Client: The target is a type II toxin-antitoxin system VapC family toxin from Longimicrobium sp.

Target sequence: MPKPRIYLDTTIPSAFHTDRADPDMIERRATTRIWWDVAARSFELVVSDVVLQELSDGRPEQALLRLELVKNLRRLRSGPAELATALAYMRQKVMPGNPLADALHLAIASHQRCDVLVTWNYHHLANPNKLDRIKKLNAGMGLFLPRILTPKQLLEGG

Starting nanobody, numbered sequentially along the chain: QVQLVESGGGLVRPGGSLRLSCAASGSTSGIFSMGWYRQAPGKQRELVARIFSVGLINYADSVKGRFTISRDNAKNAVYLQMNSLKPEDTAVYYCNAISVGGGINDYWGQGTQVTVSS

Backbone model:
Amino acid sequence: MPKPRIYLDTTIPSAFHTDRADPDMIERRATTRIWWDVAARSFELVVSDVVLQELSDGRPEQALLRLELVKNLRRLRSGPAELATALAYMRQKVMPGNPLADALHLAIASHQRCDVLVTWNYHHLANPNKLDRIKKLNAGMGLFLPRILTPKQLLEGG
Amino acid sequence: QVQLVESGGGLVRPGGSLRLSCAASGSTSGIFSMGWYRQAPGKQRELVARIFSVGLINYADSVKGRFTISRDNAKNAVYLQMNSLKPEDTAVYYCNAISVGGGINDYWGQGTQVTVSS
């Protein structure tokens, strides 16, 4: 049965296993873990080769925990079409600070027809002032546009 | 706790229609999703349709195009419109809710019988 497909960007496994002690990160971790438990039984969770590469960076023990979390999820592969789309996002300046990884997450989720891209990096990926430009870019390329939501938004419905 | 009350089941001829309703009461603010499962005699309980609080919907392949799930957030209710009913749709239909307040909890209704017979 086709469940809704949810693309996880790198912030999701990172938040799940964060050892940061500040109150905002503790709350984010707790929300991510609750969301994960319901999402795993409700949705088709997917990651990409870009997510796996990003999770491999950083402290080895943290990387192992984050990779273990996602090891059995379907891995979407990035190819020339996804890279071309990510570069188009960057040329049109729809993402502040020129973060290639964020552009690739959206490009892969769009090409692979994910229903939702879930992320804690909402302001970079789903800035309301830029969402209309992203919609126009995707429509011009004939691409599906996933909804971009945080785990909190997915739990609360909005 | 969440309590679920189903209604709308019954006997119908093949090709007919029924509308199931499920009303949730109690601690409903944490509901993540609501949906319908069914169980025919001698078979395992299977998902029919589920609607999530963000509006995503999942249908079983066997009912796609014939059944429509919808919700009324003001009433904390979900509905299953069942059209073009077939004998293989005969089952007890159960409402389910998943809540995420204070942990993850499944809640089930008592079930309502749907019988599709000549």
């Amino acid at each position: 049965m086709p469940k809704p497909r949810i693309y996880l960007d790198t912030t999701i496994p990172s938040a799940f296993h964060t050892d940061r002690a500040d109150p905002d990160m503790i709350e984010r971790r707790a929300t991510t873990r609750i969301w994960w438990d319901v999402a795993a039984r409700s949705f088709e969770l997917v990651v990409s080769d870009v997510v796996l590469q990003e999770l491999s960076d950083g402290r080895p023990e943290q990387a192992l925990l984050r990779l273990e979390l996602v090891k059995n999820l379907r891995r979407l592969r990035s190819g020339p079409a996804e890279l071309a789309t990510a570069l188009a996002y960057m040329r049109q300046k729809v993402m502040p600070g020129n973060p290639l990884a964020d552009a690739l997450h959206l490009a892969i989720a769009s090409h692979q027809r994910c229903d939702v891209l879930v992320t804690w990096n909402y302001h970079h990926l789903a800035n309301p002032n830029k969402l209309d430009r992203i919609k126009k870019l995707n429509a011009g390329m004939g691409l599906f546009l996933p909804r971009i939501l945080t785990p909190k938004q997915l739990l609360e419905g909005g | 706790q969440v309590q679920l009350v189903e209604s709308g089941g019954g006997l119908v001829r093949p090709g007919g229609s029924l509308r199931l309703s499920c009303a949730a009461s109690g601690s409903t603010s944490g509901i993540f999703s609501m949906g319908w499962y069914r169980q025919a005699p001698g078979k395992q309980r299977e998902l029919v349709a589920r609607i999530f609080s963000v509006g995503l919907i999942n249908y079983a392949d066997s009912v796609k195009g014939r059944f429509t799930i919808s919700r009324d957030n003001a009433k904390n209710a979900v509905y299953l419109q069942m059209n073009s009913l077939k004998p293989e749709d005969t089952a007890v239909y159960y409402c389910n809710a998943i809540s995420v307040g204070g942990g993850i909890n499944d809640y089930w209704g008592q079930g309502t019988q749907v019988t599709v017979s000549s």

Consultant: All structures and outcomes here come from computer predictions, not from measurements.

Client: The first trial is I57L in the binder's CDR2, where Ile57 only grazes the target's Pro4. Is the binder predicted to hold on more firmly?

Consultant: Yes, more firmly, so this becomes the template, the best design so far and the basis for further mutations. Leu57 also just grazes Pro4, so the contacts don't explain the gain.

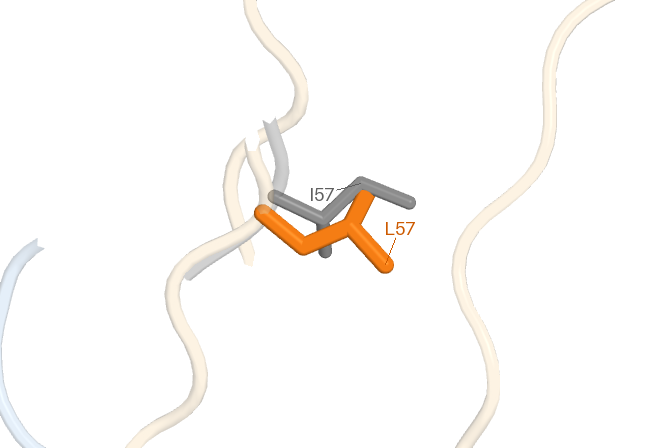
I57L, with the old side chain gray and the new one orange; target residues, otherwise blue, are too distant to be drawn. Throughout, dashed lines are the polar contacts of just the one model drawn; only those that persist from model to model count as bonds in the text.

Client: In CDR3, Ile98 brushes the target's Val38 and Arg41. Does I98D make the modelled association less stable?

Consultant: Yes, far less stable, and the binder can no longer be placed with confidence. Aspartate might seem a good partner for Arg41, but a charge beside Val38 may be costly, or the isoleucine may support the shape of CDR3.

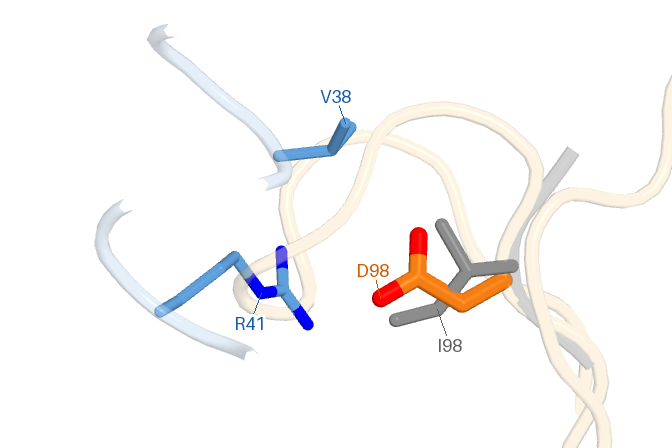
I98D laid onto the template's pose, with target Val38 and Arg41.

Client: Val54 in CDR2 makes a backbone hydrogen bond to the target's Arg147 and rests against Leu154 and Gly157. Can you tell me whether V54I damages the interface?

Consultant: Yes, predicted binding suffers. Ile54 keeps those contacts and adds the target's Leu149, but the binder's Leu56 loses touch with the target's Phe43 and Val116. The extra methyl group may nudge the loop out of place.

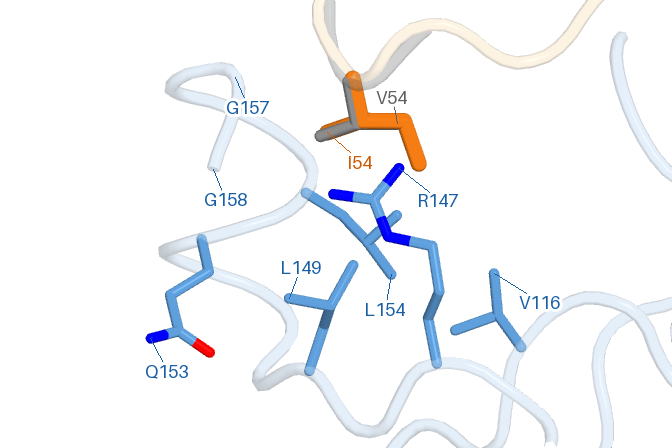
V54I, with target residues including Arg147, Leu149, Leu154 and Gly157.

Client: Asp106 in CDR3 forms a salt bridge with Arg41 on a target helix. With D106R, would you expect a firmer hold?

Consultant: No, a far weaker one is predicted, with no reliable pose. Reversing the charge probably replaces an attraction with repulsion between two arginines.

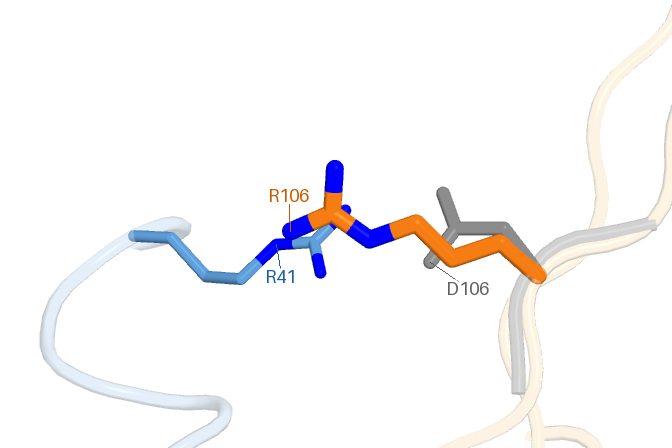
D106R laid onto the template's pose, with target Arg41.

Client: Asn58 in CDR2 lies against Lys3 and Pro4 in the target's N-terminal loop. Does N58E destabilize the predicted complex?

Consultant: No, it becomes more stable, and N58E joins the template. Glu58 lies against Lys3, and the binder's Phe32 picks up contact with the target's Ser42. A negative side chain plausibly suits the positive lysine, although no salt bridge appears.

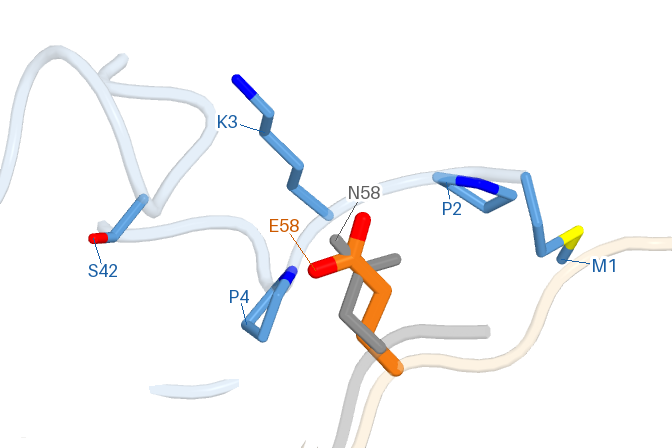
N58E, with target Met1 through Pro4 and Ser42.

Client: Back to Asp106 and its salt bridge with the target's Arg41. Does D106Q harm the interface?

Consultant: Yes, binding is expected to suffer badly, and no trustworthy pose emerges. Glutamine can form hydrogen bonds and would not repel Arg41, which suggests that the negative charge itself matters, perhaps along with aspartate's short reach.

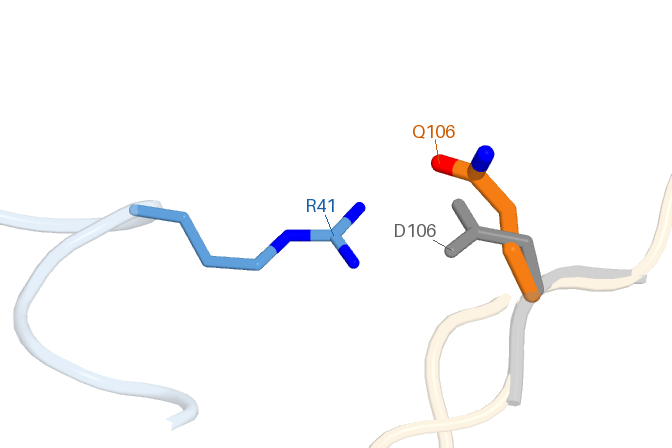
D106Q laid onto the template's pose, with target Arg41.

Client: Leu56 in CDR2 nestles against the target's Pro4, Phe43 and Val116. Would L56Y tighten the modelled grip?

Consultant: No, it loosens greatly, leaving the binder's placement uncertain. Those residues form a nonpolar patch that seems to fit leucine, and tyrosine's rigid ring and hydroxyl may be too bulky or too polar for it.

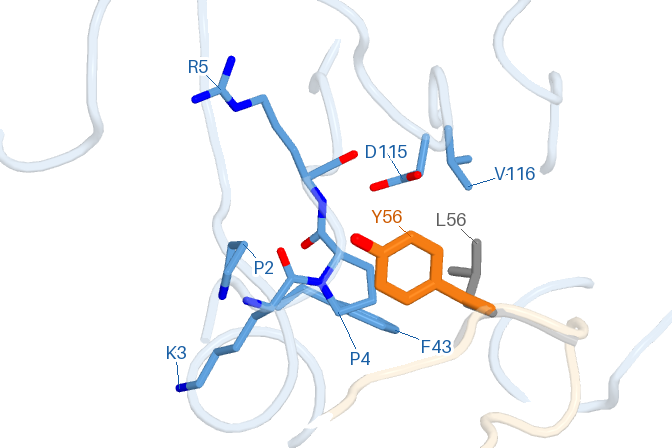
L56Y laid onto the template's pose, with target residues including Pro4, Phe43 and Val116.

Client: Ile104 in CDR3 leans on Asp37 and Val38 in a target helix. Does I104T make the computed association less stable?

Consultant: No, more stable, and I104T is carried forward. Thr104 keeps the Val38 contact and forms a hydrogen bond to Asp37. Elsewhere, the binder's Tyr59 gains a backbone-to-backbone hydrogen bond with the target's Met1, while Phe32 leaves the target's Ser42. Threonine probably suits this mixed surface by offering a hydroxyl to the acid and a methyl to the valine.

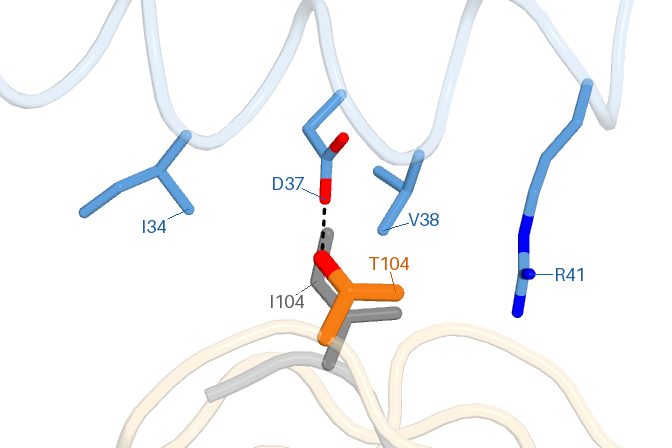
I104T, with target Ile34, Asp37, Val38 and Arg41.

Client: E58N restores the original asparagine where Glu58 meets the target's Lys3. Does that damage the interface?

Consultant: Yes, predicted binding suffers. Asn58 touches the target's Pro4 instead, and the bond between binder Tyr59 and target Met1 disappears. Glutamate is thus preferred in both directions of the swap, consistent with a benefit from negative charge near Lys3.

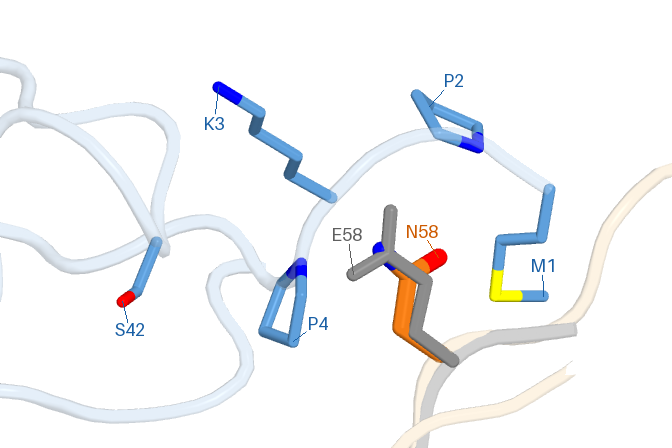
E58N, with target Met1 through Pro4 and Ser42.

Client: L56K replaces the leucine that sits against the target's Pro4, Phe43 and Val116. Would the binder be expected to hold on more firmly?

Consultant: No, much less firmly, and the prediction settles on no dependable pose. Lysine would probably have to shed water to put its charge on this nonpolar patch. Together with the tyrosine result, that suggests a need for a moderately sized hydrophobic side chain.

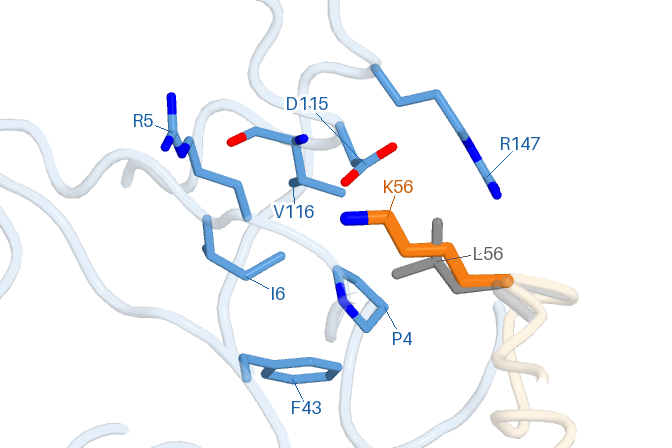
L56K laid onto the template's pose, with target residues including Pro4, Phe43, Val116 and Arg147.

Client: E58A shortens the glutamate beside the target's Lys3 to alanine. Is the modelled association less stable?

Consultant: Yes, far less. Ala58 only skims the target's Pro2 and Pro4, and the binder's Tyr59 again loses its bond to Met1. Alanine presumably lacks both the reach and the charge to engage Lys3.

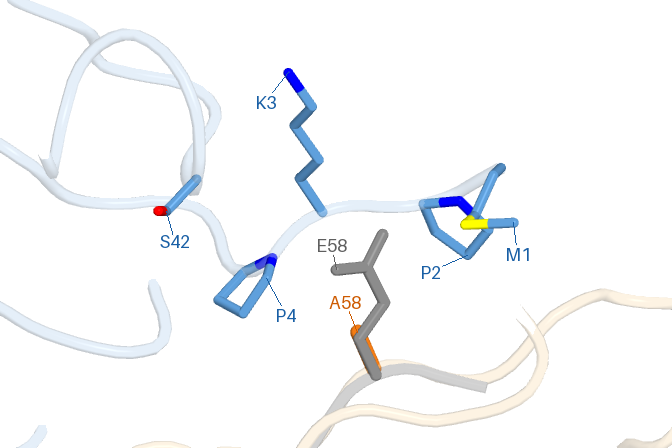
E58A, with target Met1 through Pro4 and Ser42.

Client: Ser53 in CDR2 forms a hydrogen bond to the backbone of Leu154, near the target's C-terminus. Can you tell me whether S53N hurts the interface?

Consultant: No, it is predicted to benefit binding, and S53N enters the template. Asn53 bonds to the backbone of the target's Leu155 instead and also rests against Gly157. The longer amide side chain may be better placed to reach exposed backbone where the helix ends.

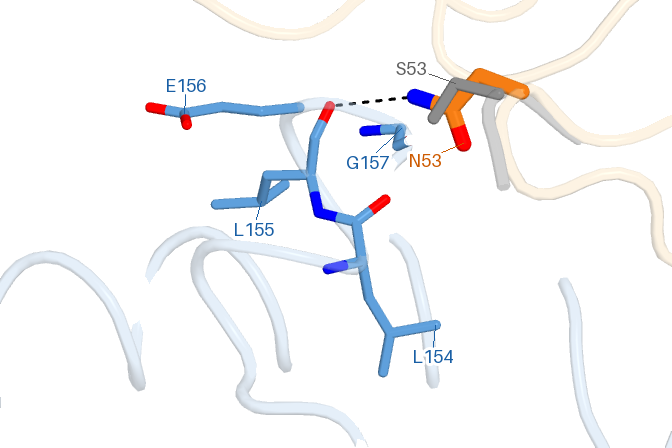
S53N, with target Leu154, Leu155, Glu156 and Gly157.

Client: With Asn53 in place, Glu58 still contacts the target's Lys3. Would E58A give a firmer predicted hold on this template?

Consultant: No, a much weaker one again. Ala58 touches the target's Pro2, and the binder's framework residue Lys64 loses contact with the target's Met1. The gain at position 53 apparently cannot make up for losing the glutamate.

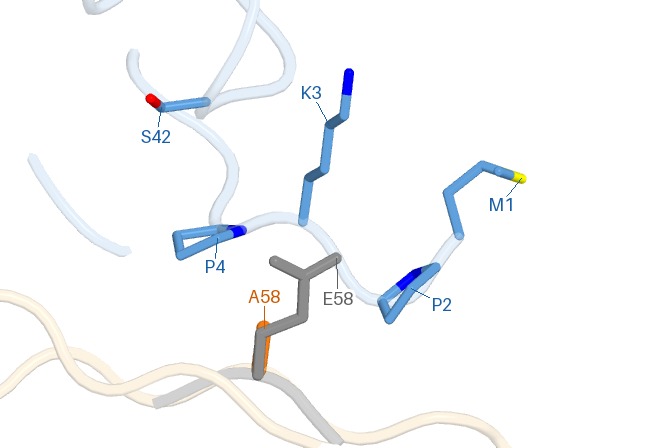
E58A in the Asn53 template, with target Met1 through Pro4 and Ser42.

Client: Tyr59 in CDR2 now rests against the target's Met1. Does Y59W make the computed association less stable?

Consultant: No, predicted stability is about the same, and the template keeps tyrosine. Trp59 hardly reaches Met1, and the binder's Lys64 loses it, while Val54 gains contact with the target's Leu149. These shifts may cancel out or simply matter little.

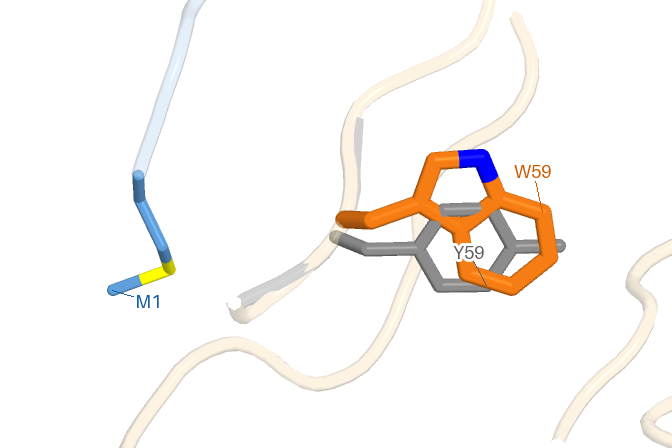
Y59W, with target Met1.

Client: Does Y59H, at the same tyrosine beside the target's Met1, damage the interface?

Consultant: No, binding is expected to hold about level, and the template is unchanged. His59 makes a backbone-to-backbone hydrogen bond with Met1, while the binder's Lys64 loses its contact there. Such a bond needs no particular side chain, and the choice among these rings seems unimportant.

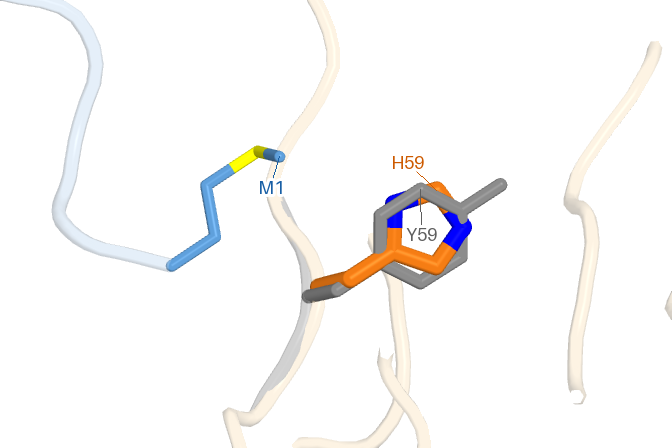
Y59H, with target Met1.

Client: E58R reverses the charge of the glutamate lying against the target's Lys3. Would the modelled hold be firmer?

Consultant: No, far weaker. Arg58 forms a salt bridge with the target's Asp115, bonds to the backbone of Pro2 and touches Pro4, and the binder's Leu47 gains contact with the target's Met1. However, the binder's Asp61 and Lys64 both lose Met1, and its Phe52 loses the target's Ser42. A positive charge near Lys3 may unsettle the N-terminal loop, costing more than the new contacts return.

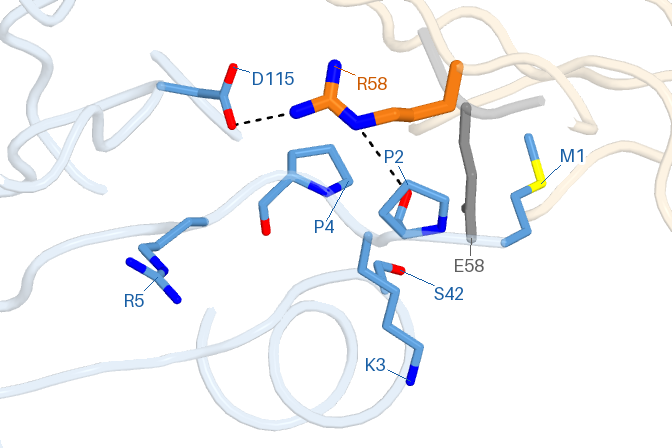
E58R, with target residues including Met1, Pro2, Lys3, Pro4 and Asp115.

Client: Which design comes out best overall?

Consultant: The one carrying S53N, I57L, N58E and I104T. It is predicted to bind far better than the starting nanobody, and its interface is modelled with confidence.

Final sequence: QVQLVESGGGLVRPGGSLRLSCAASGSTSGIFSMGWYRQAPGKQRELVARIFNVGLLEYADSVKGRFTISRDNAKNAVYLQMNSLKPEDTAVYYCNAISVGGGTNDYWGQGTQVTVSS

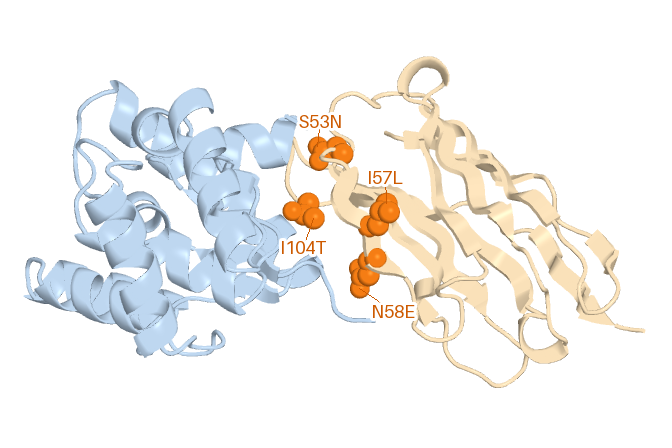
The whole final complex, with the target pale blue, the binder pale orange and the side chains changed by S53N, I57L, N58E and I104T as orange spheres.

Client: So what does this target want from a binder?

Consultant: Along the target helix bearing Asp37, Val38 and Arg41, the predictions favor aspartate at binder position 106 to pair with the arginine, and threonine at 104 to serve both the acid and the valine. In CDR2 they favor glutamate at 58 beside the target's Lys3, leucine at 56 by its Pro4, and asparagine at 53 and valine at 54 against its C-terminal end. Leucine is preferred at 57 for no clear reason, while 59 accepts tyrosine, tryptophan or histidine.

The binder's Phe32, Phe52 and Val100 cover nonpolar surface formed by the target's Pro4, Val38, Phe43 and Leu155, though no trial tests them. The predictions argue against giving up the negative charge at 58 or 106, putting aspartate at 98, placing lysine or tyrosine at 56, and enlarging 54 to isoleucine.